# Designing a minibinder against a DUF2608 domain-containing protein

The starting design was a helical minibinder of 91 residues, modelled against a DUF2608 domain-containing protein, whose sequence here may cover only one domain. Every structure and binding effect described below was predicted by computation, and none was measured.

Target sequence: MHNITSSFTTASSASEILELIKNITAEALIFLDVDDTIITPKSVTFRKPPYNQMLDRIKANKGNYDNFEEIVSNWRLQRKVILIDEEWGQVLNTLKKHYFVYALTQMSRGKFGNIPSMQEWRYEELKSLGIEFSDNKKLAIFNSAKKDDAVFYKGIFITGNHSKSGTLAKFSKELQASFIVFVDDRKNHIEDMQNYCEKNNIGFLGILFDGLKNLLGESEPKLARFQEQYLIENAEWLEDVEAYKLMAESS

Starting binder sequence: SSNSAAARVRRMLRGASRAVRILAYLLERLDEMPPGSNPRLKEALRQDMRSLAGAMTSEEYDQVMAAMDRAERESGESLSYHQRIVREGAR

Structure prediction before any mutation:
Amino acid sequence: MHNITSSFTTASSASEILELIKNITAEALIFLDVDDTIITPKSVTFRKPPYNQMLDRIKANKGNYDNFEEIVSNWRLQRKVILIDEEWGQVLNTLKKHYFVYALTQMSRGKFGNIPSMQEWRYEELKSLGIEFSDNKKLAIFNSAKKDDAVFYKGIFITGNHSKSGTLAKFSKELQASFIVFVDDRKNHIEDMQNYCEKNNIGFLGILFDGLKNLLGESEPKLARFQEQYLIENAEWLEDVEAYKLMAESS
Amino acid sequence: SSNSAAARVRRMLRGASRAVRILAYLLERLDEMPPGSNPRLKEALRQDMRSLAGAMTSEEYDQVMAAMDRAERESGESLSYHQRIVREGAR
């Protein structure tokens, strides 16, 4: 009987991620979270809690909105996003020379409100910032046609209604993973993936990424409250400067 | 705070033209922001103030400058940075 390696650590920058991975077996598969790991909304509202938890609040009140999908899809389409670390593009290109590197993101697939294809939208959002993953086209052959199932698209694993570990389980036969590196900003996602890997005799390195703390900025309470209310009432997202203009006009 | 020089300016100008009221609102929001916070957002709002000042009539400009001068006298707080922004926009 062989003990597998299973470990957990923290990183605050893209270059620190590279240093942690450089000595891992060449057969490792690397999975990266997207939101609050690679990208985040540009608006200062998303720098600090509780204001940066806007989507969680809208989801928690989903039953209160006849147009929930319109609200959320319009926010996704209209927001500007930035890289959390300017070095992500270079780090990912370096990692891709030695490893298959994938995104693993919790979101729906297919049509969602005003987004015709969630997978295409996410791919183009990342590409606009110079971010692309390993497009192992063999994996796409195994995509289910079911609306709620996980899907692989151009290097991006999209969970649908599955957990992140459940998504990898759906592709386990095709992935044949012996070692997984998983980077996420949420500890419970890492714990879930660690448990999956241990249960299946897969080596594991979990990296909790907290690089968002390094972005300059502070949430402005009046701005944040106005932006959230405006989005809910109008299904339209206002960036900071435009929000202040409307706040000034209504004051 | 409601007693700040910036808040006084806004109260003095509440009956003014739309452009003047918007400028006074932005001035107060900028004044509330902590030093060193959100430098790109602050600069964007300063540029909006310059644009508003450039579009003002001379009567509107004089009204804004007089309100700032009075607010300084009454509060003891300097508004010199905001006065510079308005002058730059109006030139």

The binder lay mainly against a helix near the target's C-terminus. On binder helix 2, Arg18 formed a salt bridge with target Glu249, Ile22 packed against target Ala248 and Glu249, and Tyr25 covered target Met247, Ala248 and Ser251. Binder Arg29, Met33, Leu41 and Leu45 gathered around target Tyr244. At the edges, binder Arg10 hydrogen-bonded to target Ser251, and binder Asn38 reached from a loop to target Val44, Glu218 and Glu220.

In each round, a script made replacements in the best design so far, called the template, and the variant was compared with it. All replacements were in the binder.

## Helix 3 and the end of helix 2

Round 1 combined Glu32Gln, Leu41Phe and Asp48Asn, and the variant ranked far worse than the template. It had no reliable pose, so its contacts could not be read. Binder Glu32 had formed a salt bridge with target Lys222, Leu41 had packed against target Tyr244, and Asp48 had grazed target Val241 and Lys245. Losing two negative charges near lysines may have hurt, as may crowding by the phenyl ring, but the effects could not be separated.

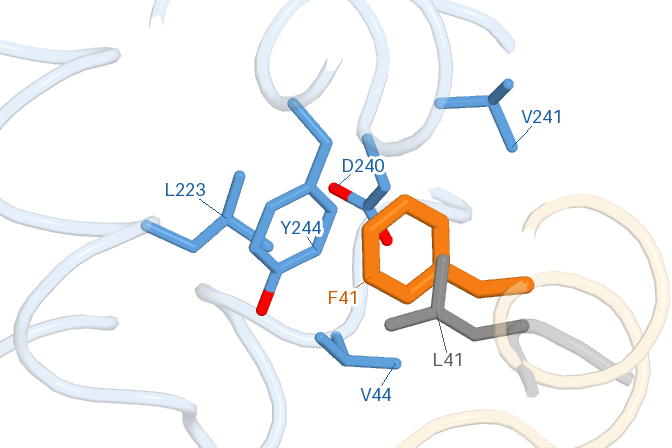
Leu41Phe, laid onto the template's pose near target Val44, Asp240, Val241 and Tyr244, with the old side chain in gray, the new one in orange and target residues in blue. Here and below, any dashes link polar atoms that lie close in one sampled model; the description keeps to bonds found in a majority of the models.

Round 2 tested Ala44Asp on helix 3, which ranked far better. The alanine had only brushed target Val241, whereas the aspartate formed a salt bridge with target Lys42. The neighbouring contacts also shifted: binder Ile22 moved from target Ala248 to Lys245, Tyr25 exchanged target Ser251 for Tyr244, and Leu45 gained target Val241. Binder Arg29 no longer lay near the like charge of target Lys222. The new charge pair probably anchored helix 3 and helped the binder settle. This variant became the template.

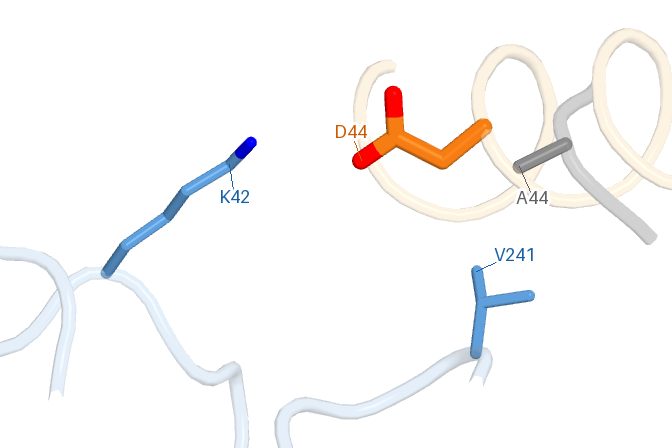
Ala44Asp with target Lys42 and Val241.

## Along helix 2 and its contacts with helix 3

With Arg18Tyr, round 3 underperformed by a wide margin in silico. Binder Arg18 had paired with target Glu249, and once it was replaced no dependable pose emerged. Tyrosine is bulky but uncharged, so the result suggested that this position needed to complement the glutamate's negative charge.

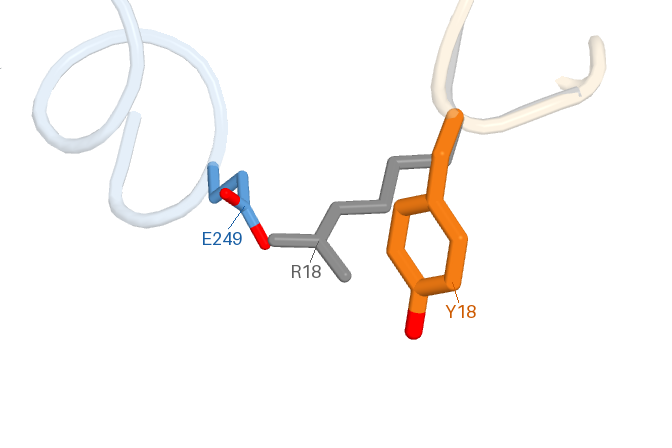
Arg18Tyr, laid onto the template's pose, beside target Glu249.

Round 4 paired Leu26Ala with Leu45Met and ranked far worse. In the template, binder Leu26 lay against target Tyr244 and Lys245, and Leu45 against target Val241 and Tyr244. The variant's placement was uncertain. Alanine removes most of a leucine's surface and methionine is more flexible, so either could have loosened the packing around the tyrosine.

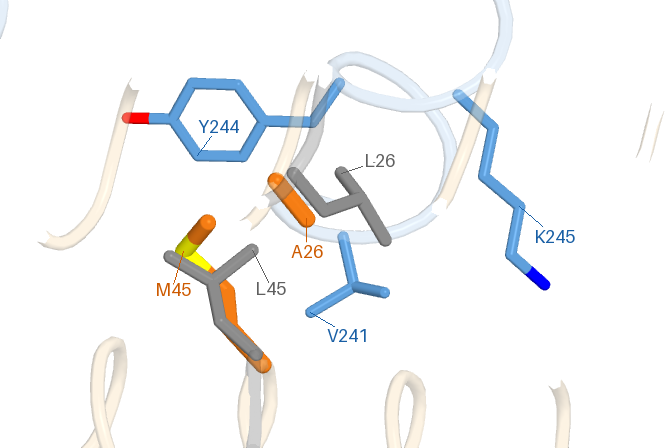
Leu26Ala and Leu45Met with target Val241, Tyr244 and Lys245.

Asp31His, in round 5, left the ranking about level. Neither residue at this helix 2 position kept a steady contact with the target, consistent with the lack of effect. The template kept its aspartate.

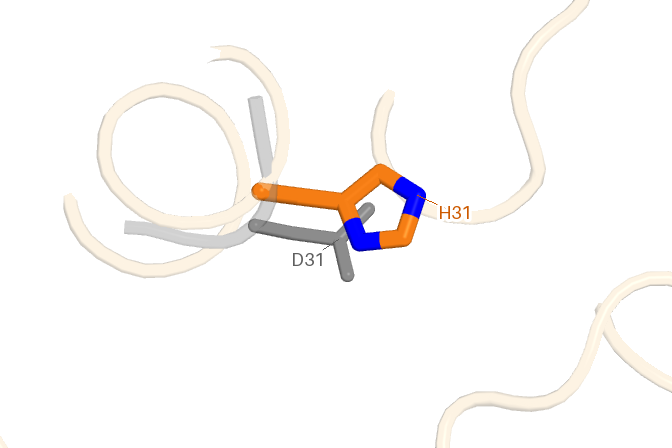
Asp31His, with no target residue close enough to be drawn.

Round 6 introduced Ile22Glu and Asp44Glu, and the pair ranked far below the template. Binder Ile22 had packed against target Lys245, and Asp44 had made the salt bridge to target Lys42. No pose could be assigned with confidence afterwards. Glutamate at position 22 replaced a hydrophobic contact with a charge, near the acidic target Glu249. At position 44 it preserved the charge but lengthened the side chain, possibly spoiling the geometry. Neither replacement was tested alone.

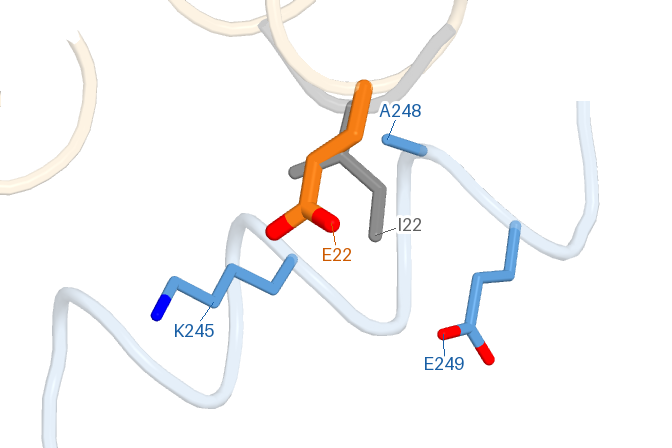
Ile22Glu with target Lys245, Ala248 and Glu249.

## Helix 3 and the loop leading into it

In round 7, Gln47Arg outperformed the template in silico and was carried forward. Neither glutamine nor arginine at this helix 3 position touched the target consistently, so the contacts did not explain the gain.

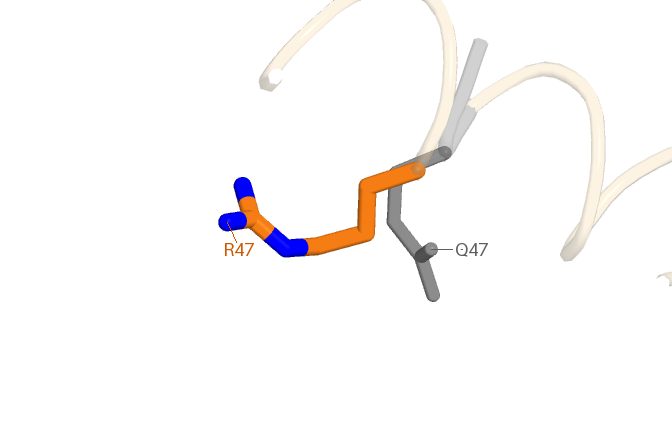
Gln47Arg, with no target residue near enough to be shown.

Round 8 made Tyr25Asn and Asn38Glu, which together ranked far worse. Binder Tyr25 had spanned target Tyr244, Met247 and Ala248. Binder Asn38 had packed against target Val44, Gly217 and Glu218, with hydrogen bonds to the Glu218 backbone and to Glu220. The variant yielded no trustworthy pose. A small polar residue was unlikely to cover the surface that the aromatic ring had, and glutamate may have been too long for the loop site, although the blame could not be divided.

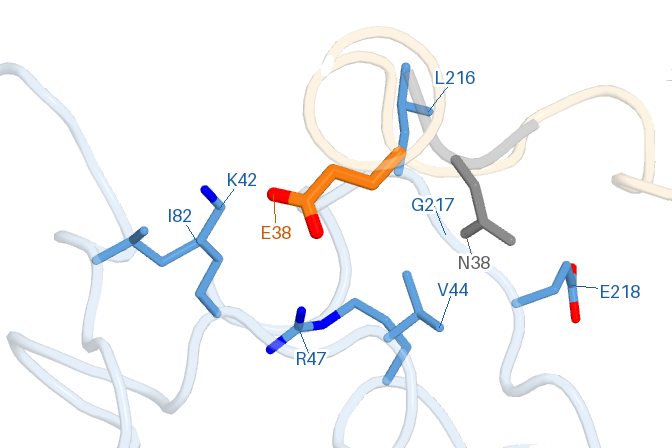
Asn38Glu, laid onto the template's pose, among target Val44, Arg47, Gly217 and Glu218.

The round 9 variant, Asn38Lys with Asp48Trp, also fell far behind in silico, and its binding mode was unresolved. It gave up the asparagine's hydrogen-bonding amide along with binder Asp48, which in this template packed against target Val241 and Lys245 and formed a salt bridge with the lysine, despite lying near target Glu242. Both new side chains were considerably larger, and either may have been hard to accommodate.

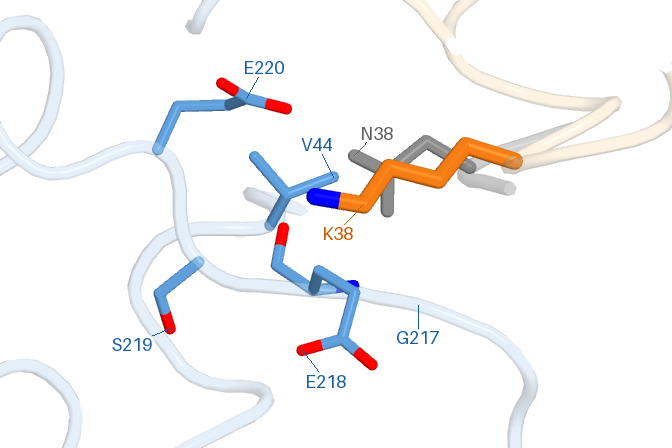
Asn38Lys, laid onto the template's pose, near target Val44, Gly217, Glu218 and Glu220.

## Around the target's C-terminal helix

Round 10 brought together Ile22Val, Arg29Ala and Leu45Val, and ranked far worse. Binder Ile22 had packed against target Lys245, but Val22 only skimmed that residue and Ala248. Similarly, Leu45 had packed against target Val241, whereas Val45 made only marginal contact with Val241 and Tyr244. Binder Ala29 still rested on target Tyr244, as the arginine had. The pattern suggested that valine was too short at one or both positions, though losing the arginine could also have contributed.

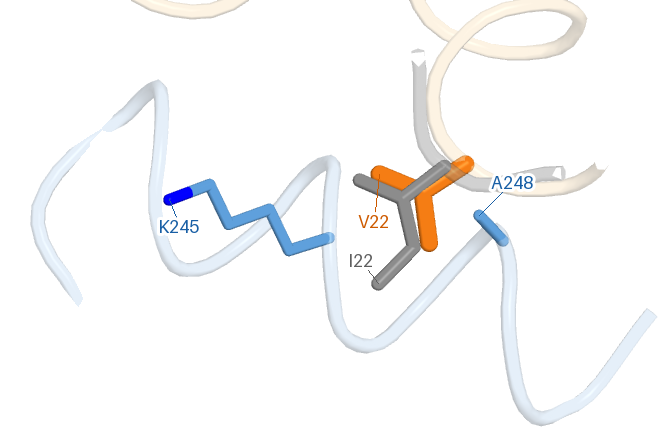
Ile22Val with target Lys245 and Ala248.

Met33Leu made no appreciable difference to the ranking in round 11. In the loop after helix 2, the methionine had lightly touched target Glu220 and Tyr244, and the leucine packed against Glu220. Closer hydrophobic contact with an acidic residue apparently offered little, and the replacement was not kept.

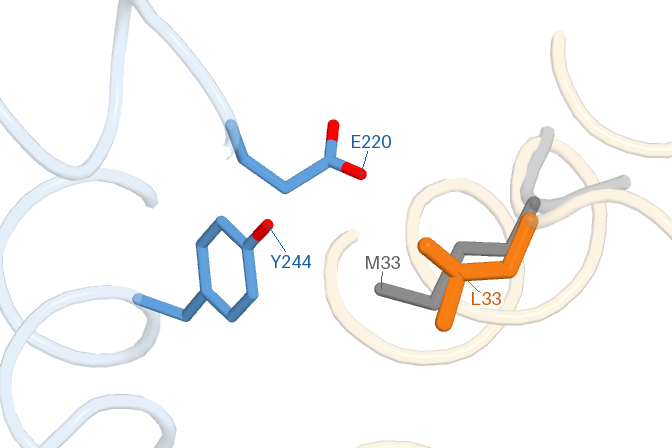
Met33Leu with target Glu220 and Tyr244.

Round 12 combined Asp48Glu, Ala71Gly and Glu77Gln and ranked better, giving a new template. Like the aspartate, binder Glu48 packed against target Val241 and Lys245 and formed a salt bridge with the lysine. Binder Arg18 gained packing against target Glu249 and Leu26 against target Tyr244, while Leu45 lost target Val241. Positions 71, on helix 4, and 77, in a loop, had no steady target contact before or after. Glu48 was the only new residue at the interface, but its contribution was not isolated.

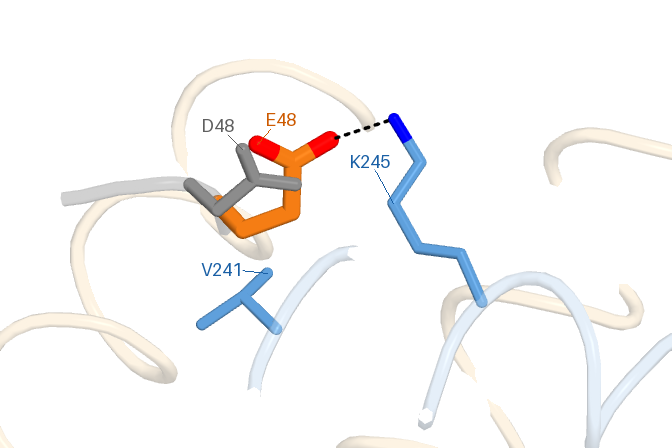
Asp48Glu with target Val241 and Lys245.

## The binder loop and the face of helix 3

In round 13, Asn38Asp and Leu45Ile outperformed the template in silico, and both were retained. Binder Asp38 kept the packing against target Val44 and traded the asparagine's contacts with target Gly217, Glu218 and Glu220 for a salt bridge with target Arg47. Nearby, binder Gly36 gained a backbone-to-backbone hydrogen bond with target Gly217, and binder Arg40 came to rest on target Ile82. Binder Ile45 packed against target Tyr244, as the leucine had. The rearranged loop was the likelier source of the gain, although the two replacements were only tested together.

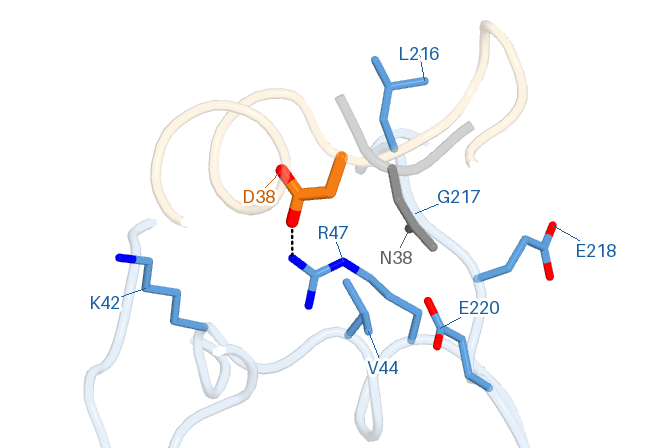
Asn38Asp with target Val44, Arg47, Gly217, Glu218 and Glu220.

Arg21Glu, Arg40Lys and Leu41Ile made up round 14, which ranked far worse. Binder position 21 grazed target Ala248 both before and after. Lys40 lost the arginine's packing against target Ile82 and only brushed target Lys42. Ile41 kept target Val44 and Asp240 but, unlike the leucine, missed Tyr244. Binder Asp38 shifted from target Val44 to Leu216, the Gly36 backbone hydrogen bond disappeared, and Arg18 lost its packing against target Glu249. The changes at the start of helix 3 may have unseated the adjoining loop, but no single replacement could be blamed.

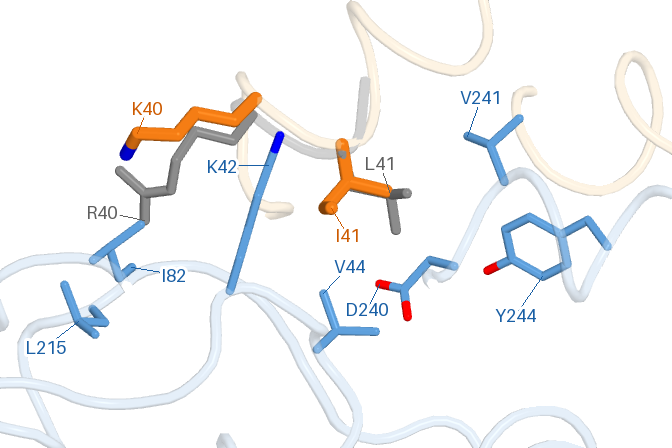
Arg40Lys and Leu41Ile with target Lys42, Val44, Ile82, Asp240 and Tyr244.

Round 15 tested Glu48Ser, which ranked about the same as the template and was not adopted. Binder Glu48 had packed against target Val241 and Lys245 and paired with the lysine, while still lying near the like charge of target Glu242. Serine made only a hydrogen bond to Lys245. Relief of the repulsion may have offset the lost packing and salt bridge.

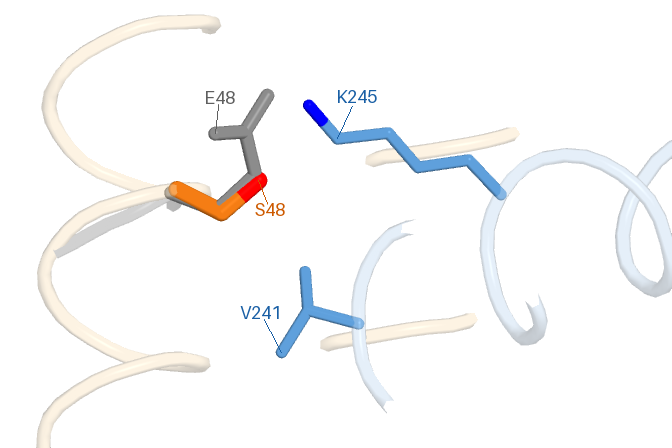
Glu48Ser with target Val241 and Lys245.

## The final interface

The best design came from round 13. It carried Asn38Asp, Ala44Asp, Leu45Ile, Gln47Arg, Asp48Glu, Ala71Gly and Glu77Gln, ranked far better than the start, and had a confidently predicted interface.

Final binder sequence: SSNSAAARVRRMLRGASRAVRILAYLLERLDEMPPGSDPRLKEDIRREMRSLAGAMTSEEYDQVMAAMDRGERESGQSLSYHQRIVREGAR

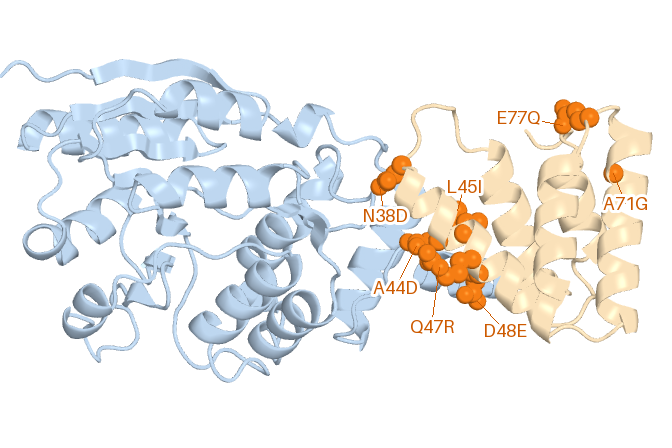
The whole final complex, with the target in pale blue, the binder in pale orange and the side chains that differ from the start as orange spheres.

## What the target wants from a binder

The predictions favored a packed centre on the target's C-terminal helix, flanked by charge pairs. Binder Tyr25, Leu26, Arg29, Leu41 and Ile45 surrounded target Tyr244, with Ile22 against target Lys245. The favored side chains were an aromatic ring at 25, isoleucine at 22, leucine at 26 and 41, and leucine or isoleucine at 45. Variants that shrank these residues, made them polar or reshaped Leu41 fared much worse, though always with other replacements present.

The clearest evidence, from single replacements, supported aspartate at binder position 44 opposite target Lys42 and arginine at 18 opposite target Glu249. Aspartate at 38, facing target Arg47, and arginine at 40, against target Ile82, were favored with less certainty. Position 48 accepted an acid or a serine beside target Lys245, while the tested replacements at 31 and 33 mattered little. Arginine at binder position 47 helped for reasons the contacts did not reveal.

The predictions argued against removing the positive charge at 18 or thinning the packing around target Tyr244. More tentatively, they discouraged longer side chains at 38 and 44 and a bulky ring at 48.